Designing a nanobody against a UPF0758 domain

How does a binder grip a surface where greasy and charged side chains lie side by side? This site, on a UPF0758 domain-containing protein from an unclassified Planctomycetota bacterium, poses that problem: its mostly helical face mixes tyrosine and isoleucines with lysines, arginine and glutamates.

The target sequence: MKKDYKHPGGKLRRLGPSCCTDKELLAIIINSGTKNLTAEQIAEKLLDKFGMVYNFAGKMLKELMEVEGIGAVKATQIAAIFELTKRIIRHIESQ

The starting nanobody: DVQLVESGGGLVQPGGSLRLSCAASESRLSRLIMAWYRQGPGEQRELVAVINMNGNANYADSVKGRFTISRDNAKNMVYLLMSNLRPEDTAVYYCNRLFYDPWGQGTQVTVSS

Backbone model:
């Protein structure tokens, strides 16, 4: 049990993505921590600053990078995912 | 474009209730993911509620249990029922498609004794 749920990536693979929290999904996307912070701790700081994950959409890269542990690469990954999400939503709405 | 007009704002005492309305100009509402946002004085606009095409809703922690988003696709309307209002709920409230950039005028809600 502890081994299976120790890391969000392992949880997702065993139980599926719908069983993961927003924090856990963000941690998987961020992929890695820093010297001082785990990926889950960084994800938690993102949620604390911006609230719901929906509020990440449209944030400038420099706003995302104000969060400890978010550098240019992680901010770019977050921005790219939300741009893809916007495109999927717009496509679905146009059906 | 779908034009959206917010209404129903006003002055209300703490603990009071208010229902905001959002009228869509076209009959495409059933295909849209709709949201209510608010912007308090000197604050950034924040999402407070979202409702998907199936009627499933999600809420910011700050309003959970007090606000209810709903939709009436036949009437091209989205609603926000606000209960147990507090001074911190004072804001301009906006209705919009999720993640859509153009914004309407919004409707002012003021919670004050």
């Amino acid at each position: 049990m502890k081994k299976d749920y120790k890391h969000p990536g392992g949880k997702l693979r065993r139980l599926g993505p719908s069983c993961c929290t927003d924090k856990e999904l963000l941690a998987i996307i961020i992929n890695s921590g820093t010297k001082n912070l785990t990926a889950e701790q960084i994800a938690e700081k993102l949620l604390d600053k911006f609230g719901m994950v929906y509020n990440f959409a449209g944030k400038m890269l420099k706003e995302l990078m104000e969060v400890e542990g978010i550098g240019a690469v992680k901010a770019t990954q977050i921005a790219a995912i939300f741009e893809l999400t916007k495109r999927i939503i717009r496509h679905i709405e146009s059906q | 474009d779908v034009q959206l007009v917010e209404s129903g704002g006003g002055l209300v005492q703490p603990g009071g209730s208010l229902r905001l309305s959002c009228a869509a100009s076209e009959s495409r509402l059933s295909r849209l993911i709709m949201a209510w946002y608010r912007q308090g004085p000197g604050e950034q606009r924040e999402l407070v509620a979202v409702i998907n095409m199936n009627g499933n809703a999600n809420y910011a922690d700050s309003v959970k249990g007090r606000f209810t988003i709903s939709r009436d696709n036949a009437k091209n309307m989205v609603y926000l029922l606000m209960s147990n209002l507090r001074p911190e709920d004072t804001a301009v409230y906006y209705c919009n498609r999720l993640f859509y950039d153009p914004w309407g005028q919004g409707t002012q809600v003021t919670v004050s004794s």

All structures and binding effects here come from computation, and none has been measured. Numbering is sequential along each chain, without antibody conventions. Substitutions are always in the binder, and each design is compared with its parent, the best design so far.

What happens with aspartate in place of Leu32, serine in place of Asn58 and phenylalanine in place of Tyr100? Leu32 rests on target Glu93, while the other two only graze the target.

Result: a large predicted loss, with no reliable binding pose. Aspartate may repel Glu93, though the three effects cannot be separated.

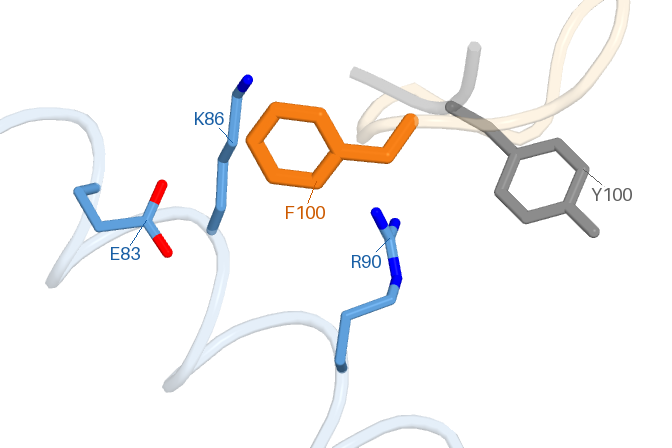
Phenylalanine in place of Tyr100, overlaid on the parent's pose near target Glu83, Lys86 and Arg90, with the old side chain gray, the new orange and the target blue. Each close-up shows one of several predicted models, with close polar atoms joined by dashes; the text counts only contacts that most of the models share.

What about leucine in place of Met53, phenylalanine in place of Leu98 and glycine in place of Phe99? Met53 touches target Ile92, Leu98 meets Tyr54 and Arg90, and Phe99 lies against Tyr54, Ala57, Lys86 and Ile89.

Result: computed binding drops sharply, and no convincing pose emerges. Removing the ring at 99 plausibly empties a hydrophobic patch, but it is not tested alone.

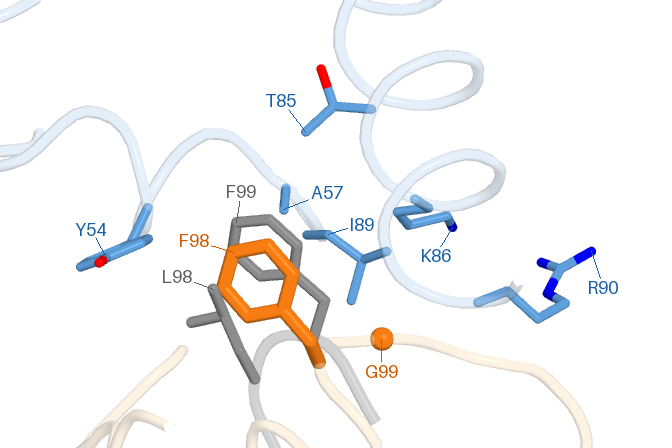
Glycine at 99 and phenylalanine at 98, near target Tyr54, Ile89 and Arg90.

How does phenylalanine in place of Ile33 fare? This CDR1 isoleucine contacts target Ile89, and its backbone hydrogen-bonds to Glu93.

Result: a predicted gain, making this the parent. The ring keeps both contacts and also packs against Ile92 and Glu93, so broader coverage of the helix probably helps.

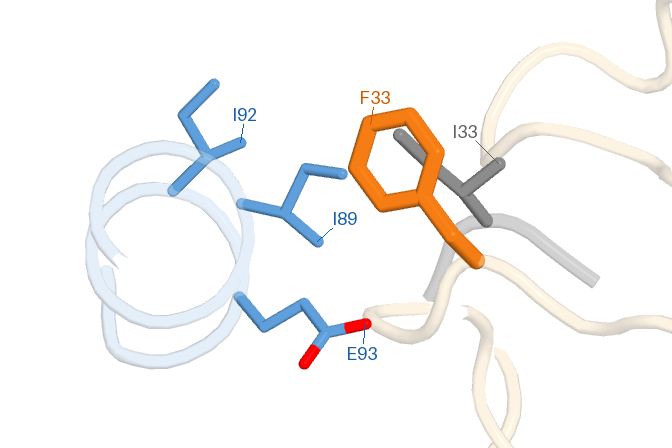
Phenylalanine in place of Ile33, beside target Ile89, Ile92 and Glu93.

What follows from leucine in place of Asn58, phenylalanine in place of Arg97 and glycine in place of Phe99? Asn58 now touches target Tyr54, Arg97 forms a salt bridge with Glu93, and Phe99 covers the hydrophobic patch.

Result: the design ranks far worse and has no dependable pose. Losing either the salt bridge or the ring could be responsible.

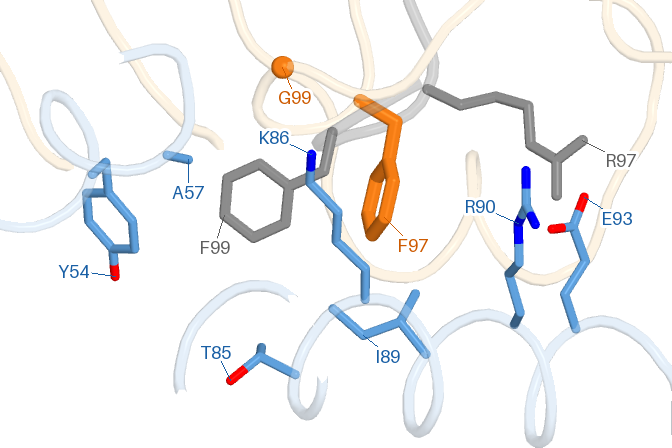
Glycine at 99 and phenylalanine at 97, near target Tyr54, Ile89, Arg90 and Glu93.

What of aspartate in place of Asn58, with tryptophan in place of Phe99? Both old side chains lean on target Tyr54, from CDR2 and CDR3 respectively.

Result: computed binding goes up, and both substitutions carry forward. Asp58 hydrogen-bonds to Tyr54 and touches target Met52. Trp99 retains the old packing, reaches Arg90 and hydrogen-bonds to the Tyr54 backbone. Either may supply the benefit, despite Phe33 losing touch with target Ile92.

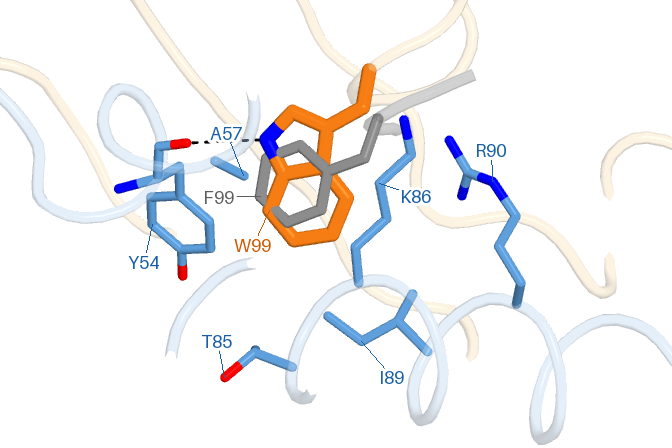
Tryptophan in place of Phe99, among target Tyr54, Ala57, Lys86, Ile89 and Arg90.

What does isoleucine in place of Met34 do? This CDR1 methionine makes no lasting contact with the target.

Result: the predicted effect is negative. Isoleucine makes none either, while Trp99 trades packing on target Arg90 for Phe82 and Thr85. The contacts offer no clear explanation.

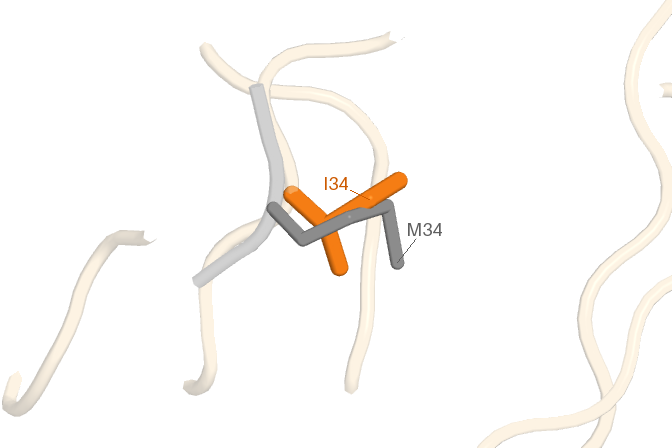
Isoleucine in place of Met34, with no target residue close enough to draw.

And serine in place of Phe33? The ring currently sits on target Ile89 and Glu93.

Result: a large predicted loss, without a trustworthy pose. Serine is probably too small and polar to cover this stretch of helix.

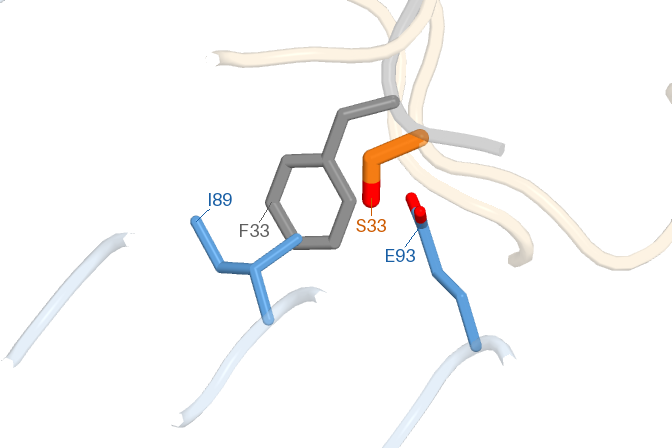
Serine in place of Phe33, near target Ile89 and Glu93.

What happens with glutamate in place of Arg97? The arginine pairs with target Glu93 but also lies against the like-charged Arg90.

Result: computed binding falls steeply, leaving no credible pose. Glutamate might have suited Arg90, but the salt bridge to Glu93 appears to matter more.

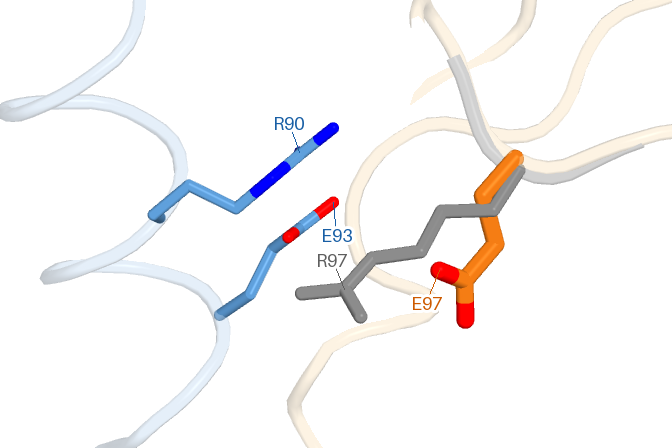
Glutamate in place of Arg97, overlaid on the parent's pose near target Arg90 and Glu93.

What comes of phenylalanine in place of Asn52, proline in place of Met53 and phenylalanine in place of Trp99? The binder's Asn52 has no steady contact, Met53 touches target Ile92 and Glu93, and Trp99 spans the patch from Tyr54 to Arg90.

Result: the design ranks better and becomes the parent. Phe52 only brushes target Tyr54, Pro53 has no stable contact, and Phe99 gives up tryptophan's hydrogen bonds. Elsewhere, Phe33 regains Ile92, and framework Gln44 hydrogen-bonds to target Lys59 and Glu63. A reshaped CDR2 may seat the binder better, but no single substitution can take the credit.

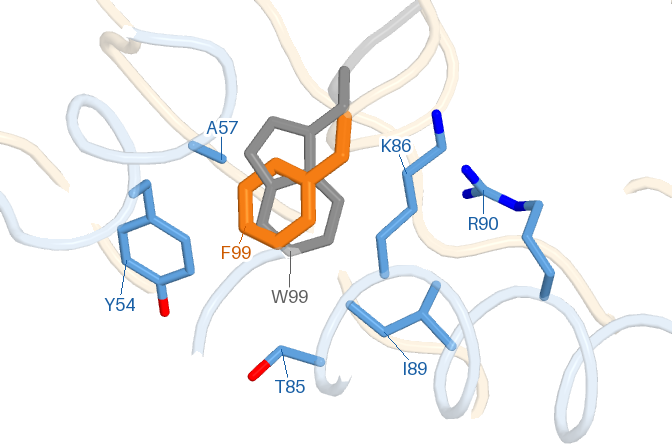
Phenylalanine in place of Trp99, among target Tyr54, Ala57, Lys86 and Ile89.

What about isoleucine in place of Phe33 and asparagine in place of Asp58, both starting residues? Phe33 covers target Ile89, Ile92 and Glu93, and Asp58 hydrogen-bonds to Tyr54.

Result: the predicted effect is strongly negative. Ile33 packs only on Ile89, Asn58 lacks the hydrogen bond, and Leu98 slips off target Tyr54. Both parts of the grip seem to loosen together.

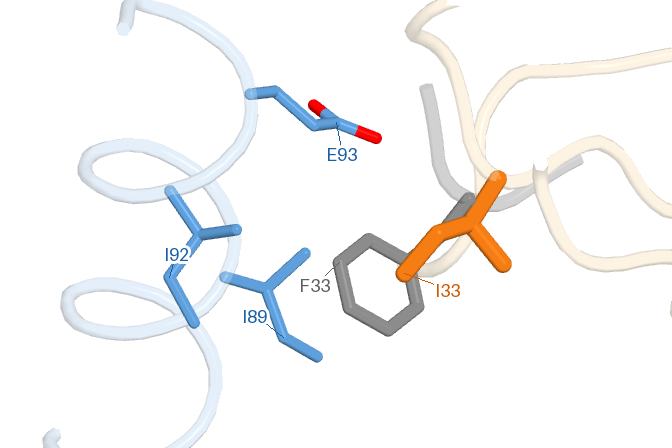
Isoleucine in place of Phe33, beside target Ile89, Ile92 and Glu93.

How does valine in place of Phe33 compare? The ring it replaces lies across target Ile89, Ile92 and Glu93.

Result: computed binding goes down. Only the backbone hydrogen bond to Glu93 survives, suggesting that this position needs reach as well as hydrophobicity.

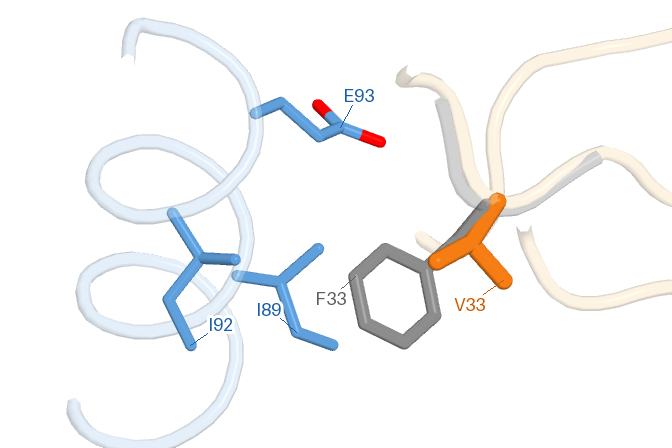
Valine in place of Phe33, near target Ile89, Ile92 and Glu93.

What does tyrosine in place of Arg97 bring? Arginine both packs on target Arg90 and pairs with Glu93.

Result: the design ranks far worse, with no reliable pose. A neutral ring fares poorly just as an acid does, which points to the positive charge as the likely requirement.

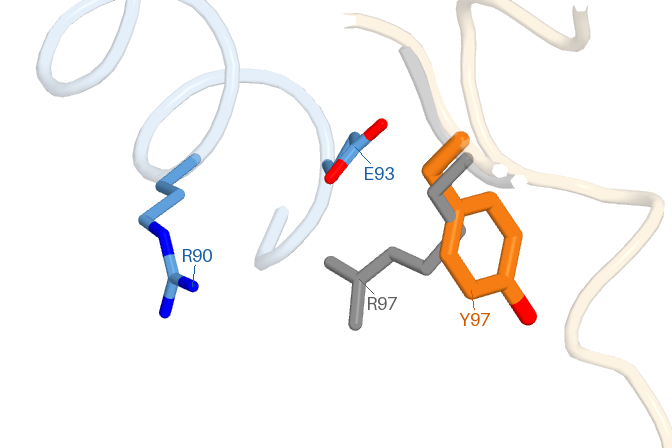
Tyrosine in place of Arg97, near target Arg90 and Glu93.

What follows from leucine in place of Arg31, methionine in place of Asp58 and tryptophan in place of Phe99? Arg31 hydrogen-bonds to the backbone of target Gln95, Asp58 bonds to Tyr54, and Phe99 fills the patch beside it.

Result: a large predicted loss. Leu31 loses Gln95, and Met58 touches Tyr54 without a hydrogen bond. Trp99 packs widely and featured in an earlier gain, so the missing polar contacts are likelier causes.

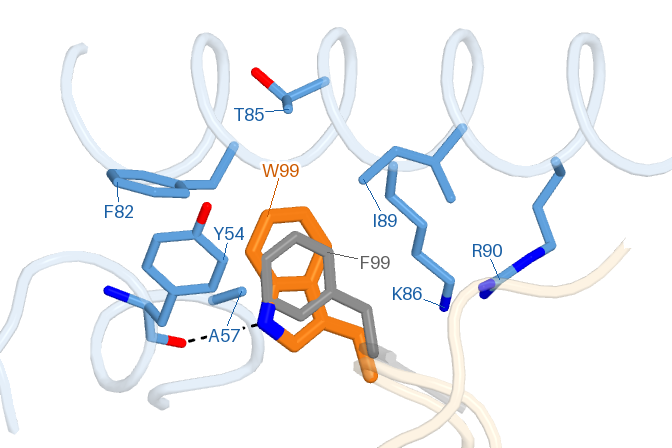
Tryptophan in place of Phe99, among target Tyr54, Phe82, Thr85, Lys86 and Ile89.

What of leucine in place of Phe52? This CDR2 ring only skims target Tyr54.

Result: the predicted effect is negative. Leu52 makes no steady contact, and Asp58 no longer packs on Tyr54. The ring may help by positioning its neighbours.

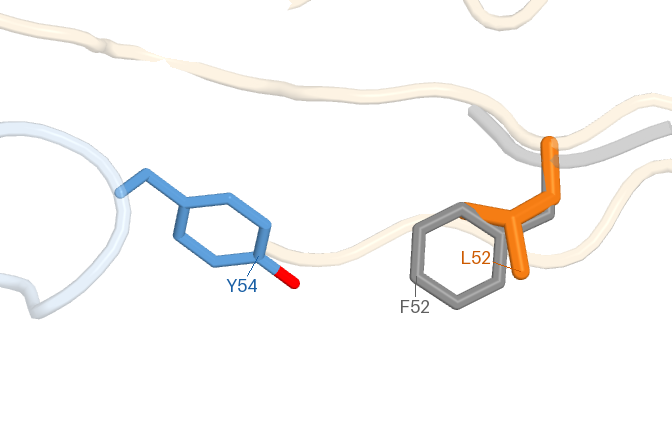
Leucine in place of Phe52, near target Tyr54.

What happens with histidine in place of Arg31, methionine in place of Phe52 and tyrosine in place of Leu98? Arg31 holds target Gln95, Phe52 grazes Tyr54, and Leu98 packs on Tyr54 while its backbone bonds to Arg90.

Result: computed binding goes down sharply. The binder's Met52 and Tyr98 both engage target Tyr54, but Phe99 leaves it, His31 loses Gln95, and Phe33 loses Ile92. The larger residue at 98 may displace Phe99, although the causes are entangled.

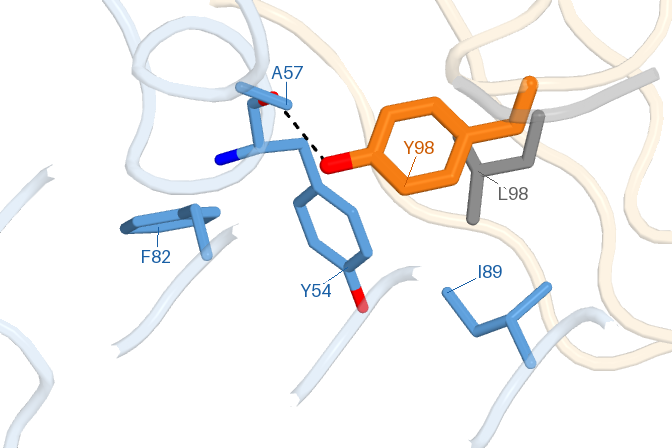
Tyrosine in place of Leu98, among target Tyr54, Ala57, Phe82 and Ile89.

And asparagine in place of Tyr100? This CDR3 tyrosine makes only glancing contact with target Arg90.

Result: computed binding is essentially unchanged, and the parent stays. Asparagine is equally peripheral, so the position seems to contribute little.

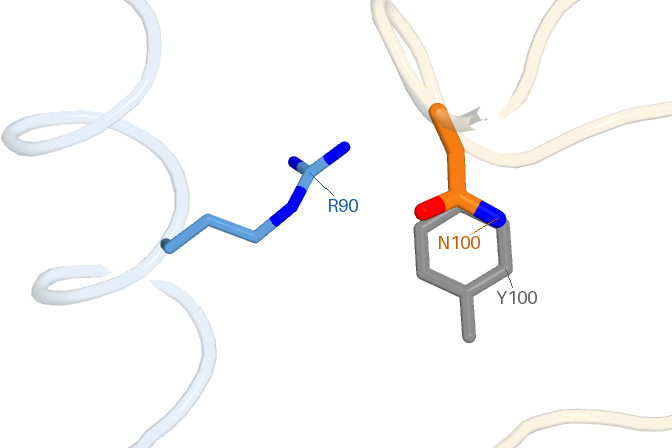
Asparagine in place of Tyr100, near target Arg90.

What comes of phenylalanine in place of Val50, leucine in place of Phe52 and tryptophan in place of Tyr100? Val50 rests on target Tyr54, while Phe52 and Tyr100 lightly brush Tyr54 and Arg90 respectively.

Result: a predicted loss. The binder's Phe50 keeps Tyr54 and Trp100 packs on Arg90, but Arg31 loses its hydrogen bond to Gln95 and Asp58 its packing on Tyr54. Leu52 is unfavorable alone and may account for the decline.

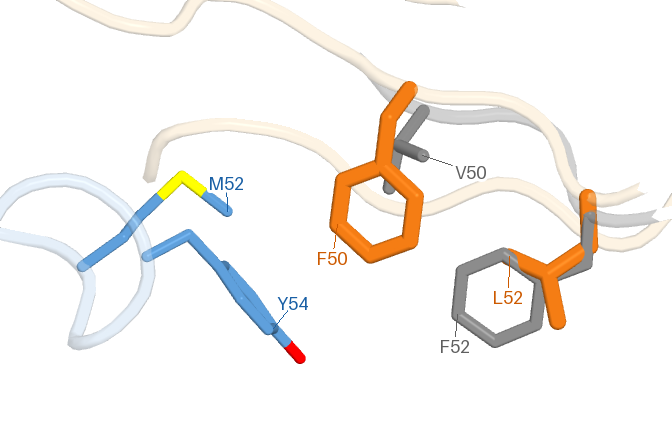
Phenylalanine at 50 and leucine at 52, near target Met52 and Tyr54.

The best design overall carries Phe33, Phe52, Pro53 and Asp58, with position 99 back at phenylalanine. It ranks far better than the start, and its predicted interface is moderately confident.

Its sequence: DVQLVESGGGLVQPGGSLRLSCAASESRLSRLFMAWYRQGPGEQRELVAVIFPNGNADYADSVKGRFTISRDNAKNMVYLLMSNLRPEDTAVYYCNRLFYDPWGQGTQVTVSS

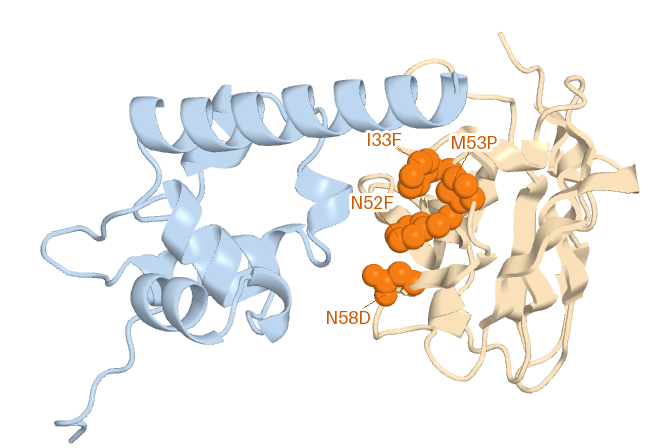
The final complex, with the target pale blue, the binder pale orange and side chains that differ from the start as orange spheres.

What does this target want? The predictions favor a large aromatic at binder position 33, across target Ile89, Ile92 and Glu93, and arginine at 97, paired with Glu93. They favor a ring at 99, against target Tyr54, Ala57, Lys86 and Ile89, with the binder's Leu47, Val50 and Leu98 also surrounding Tyr54.

Phenylalanine is preferred to leucine at 52 despite its slight contact. Asp58 bonding to target Tyr54 and Arg31 bonding to Gln95 also look useful, though they and Pro53 are only tested in combination. Position 100 tolerates a small polar residue. The predictions argue against shrinking 33, removing the positive charge at 97, putting isoleucine at 34 and, less directly, stripping the ring from 99.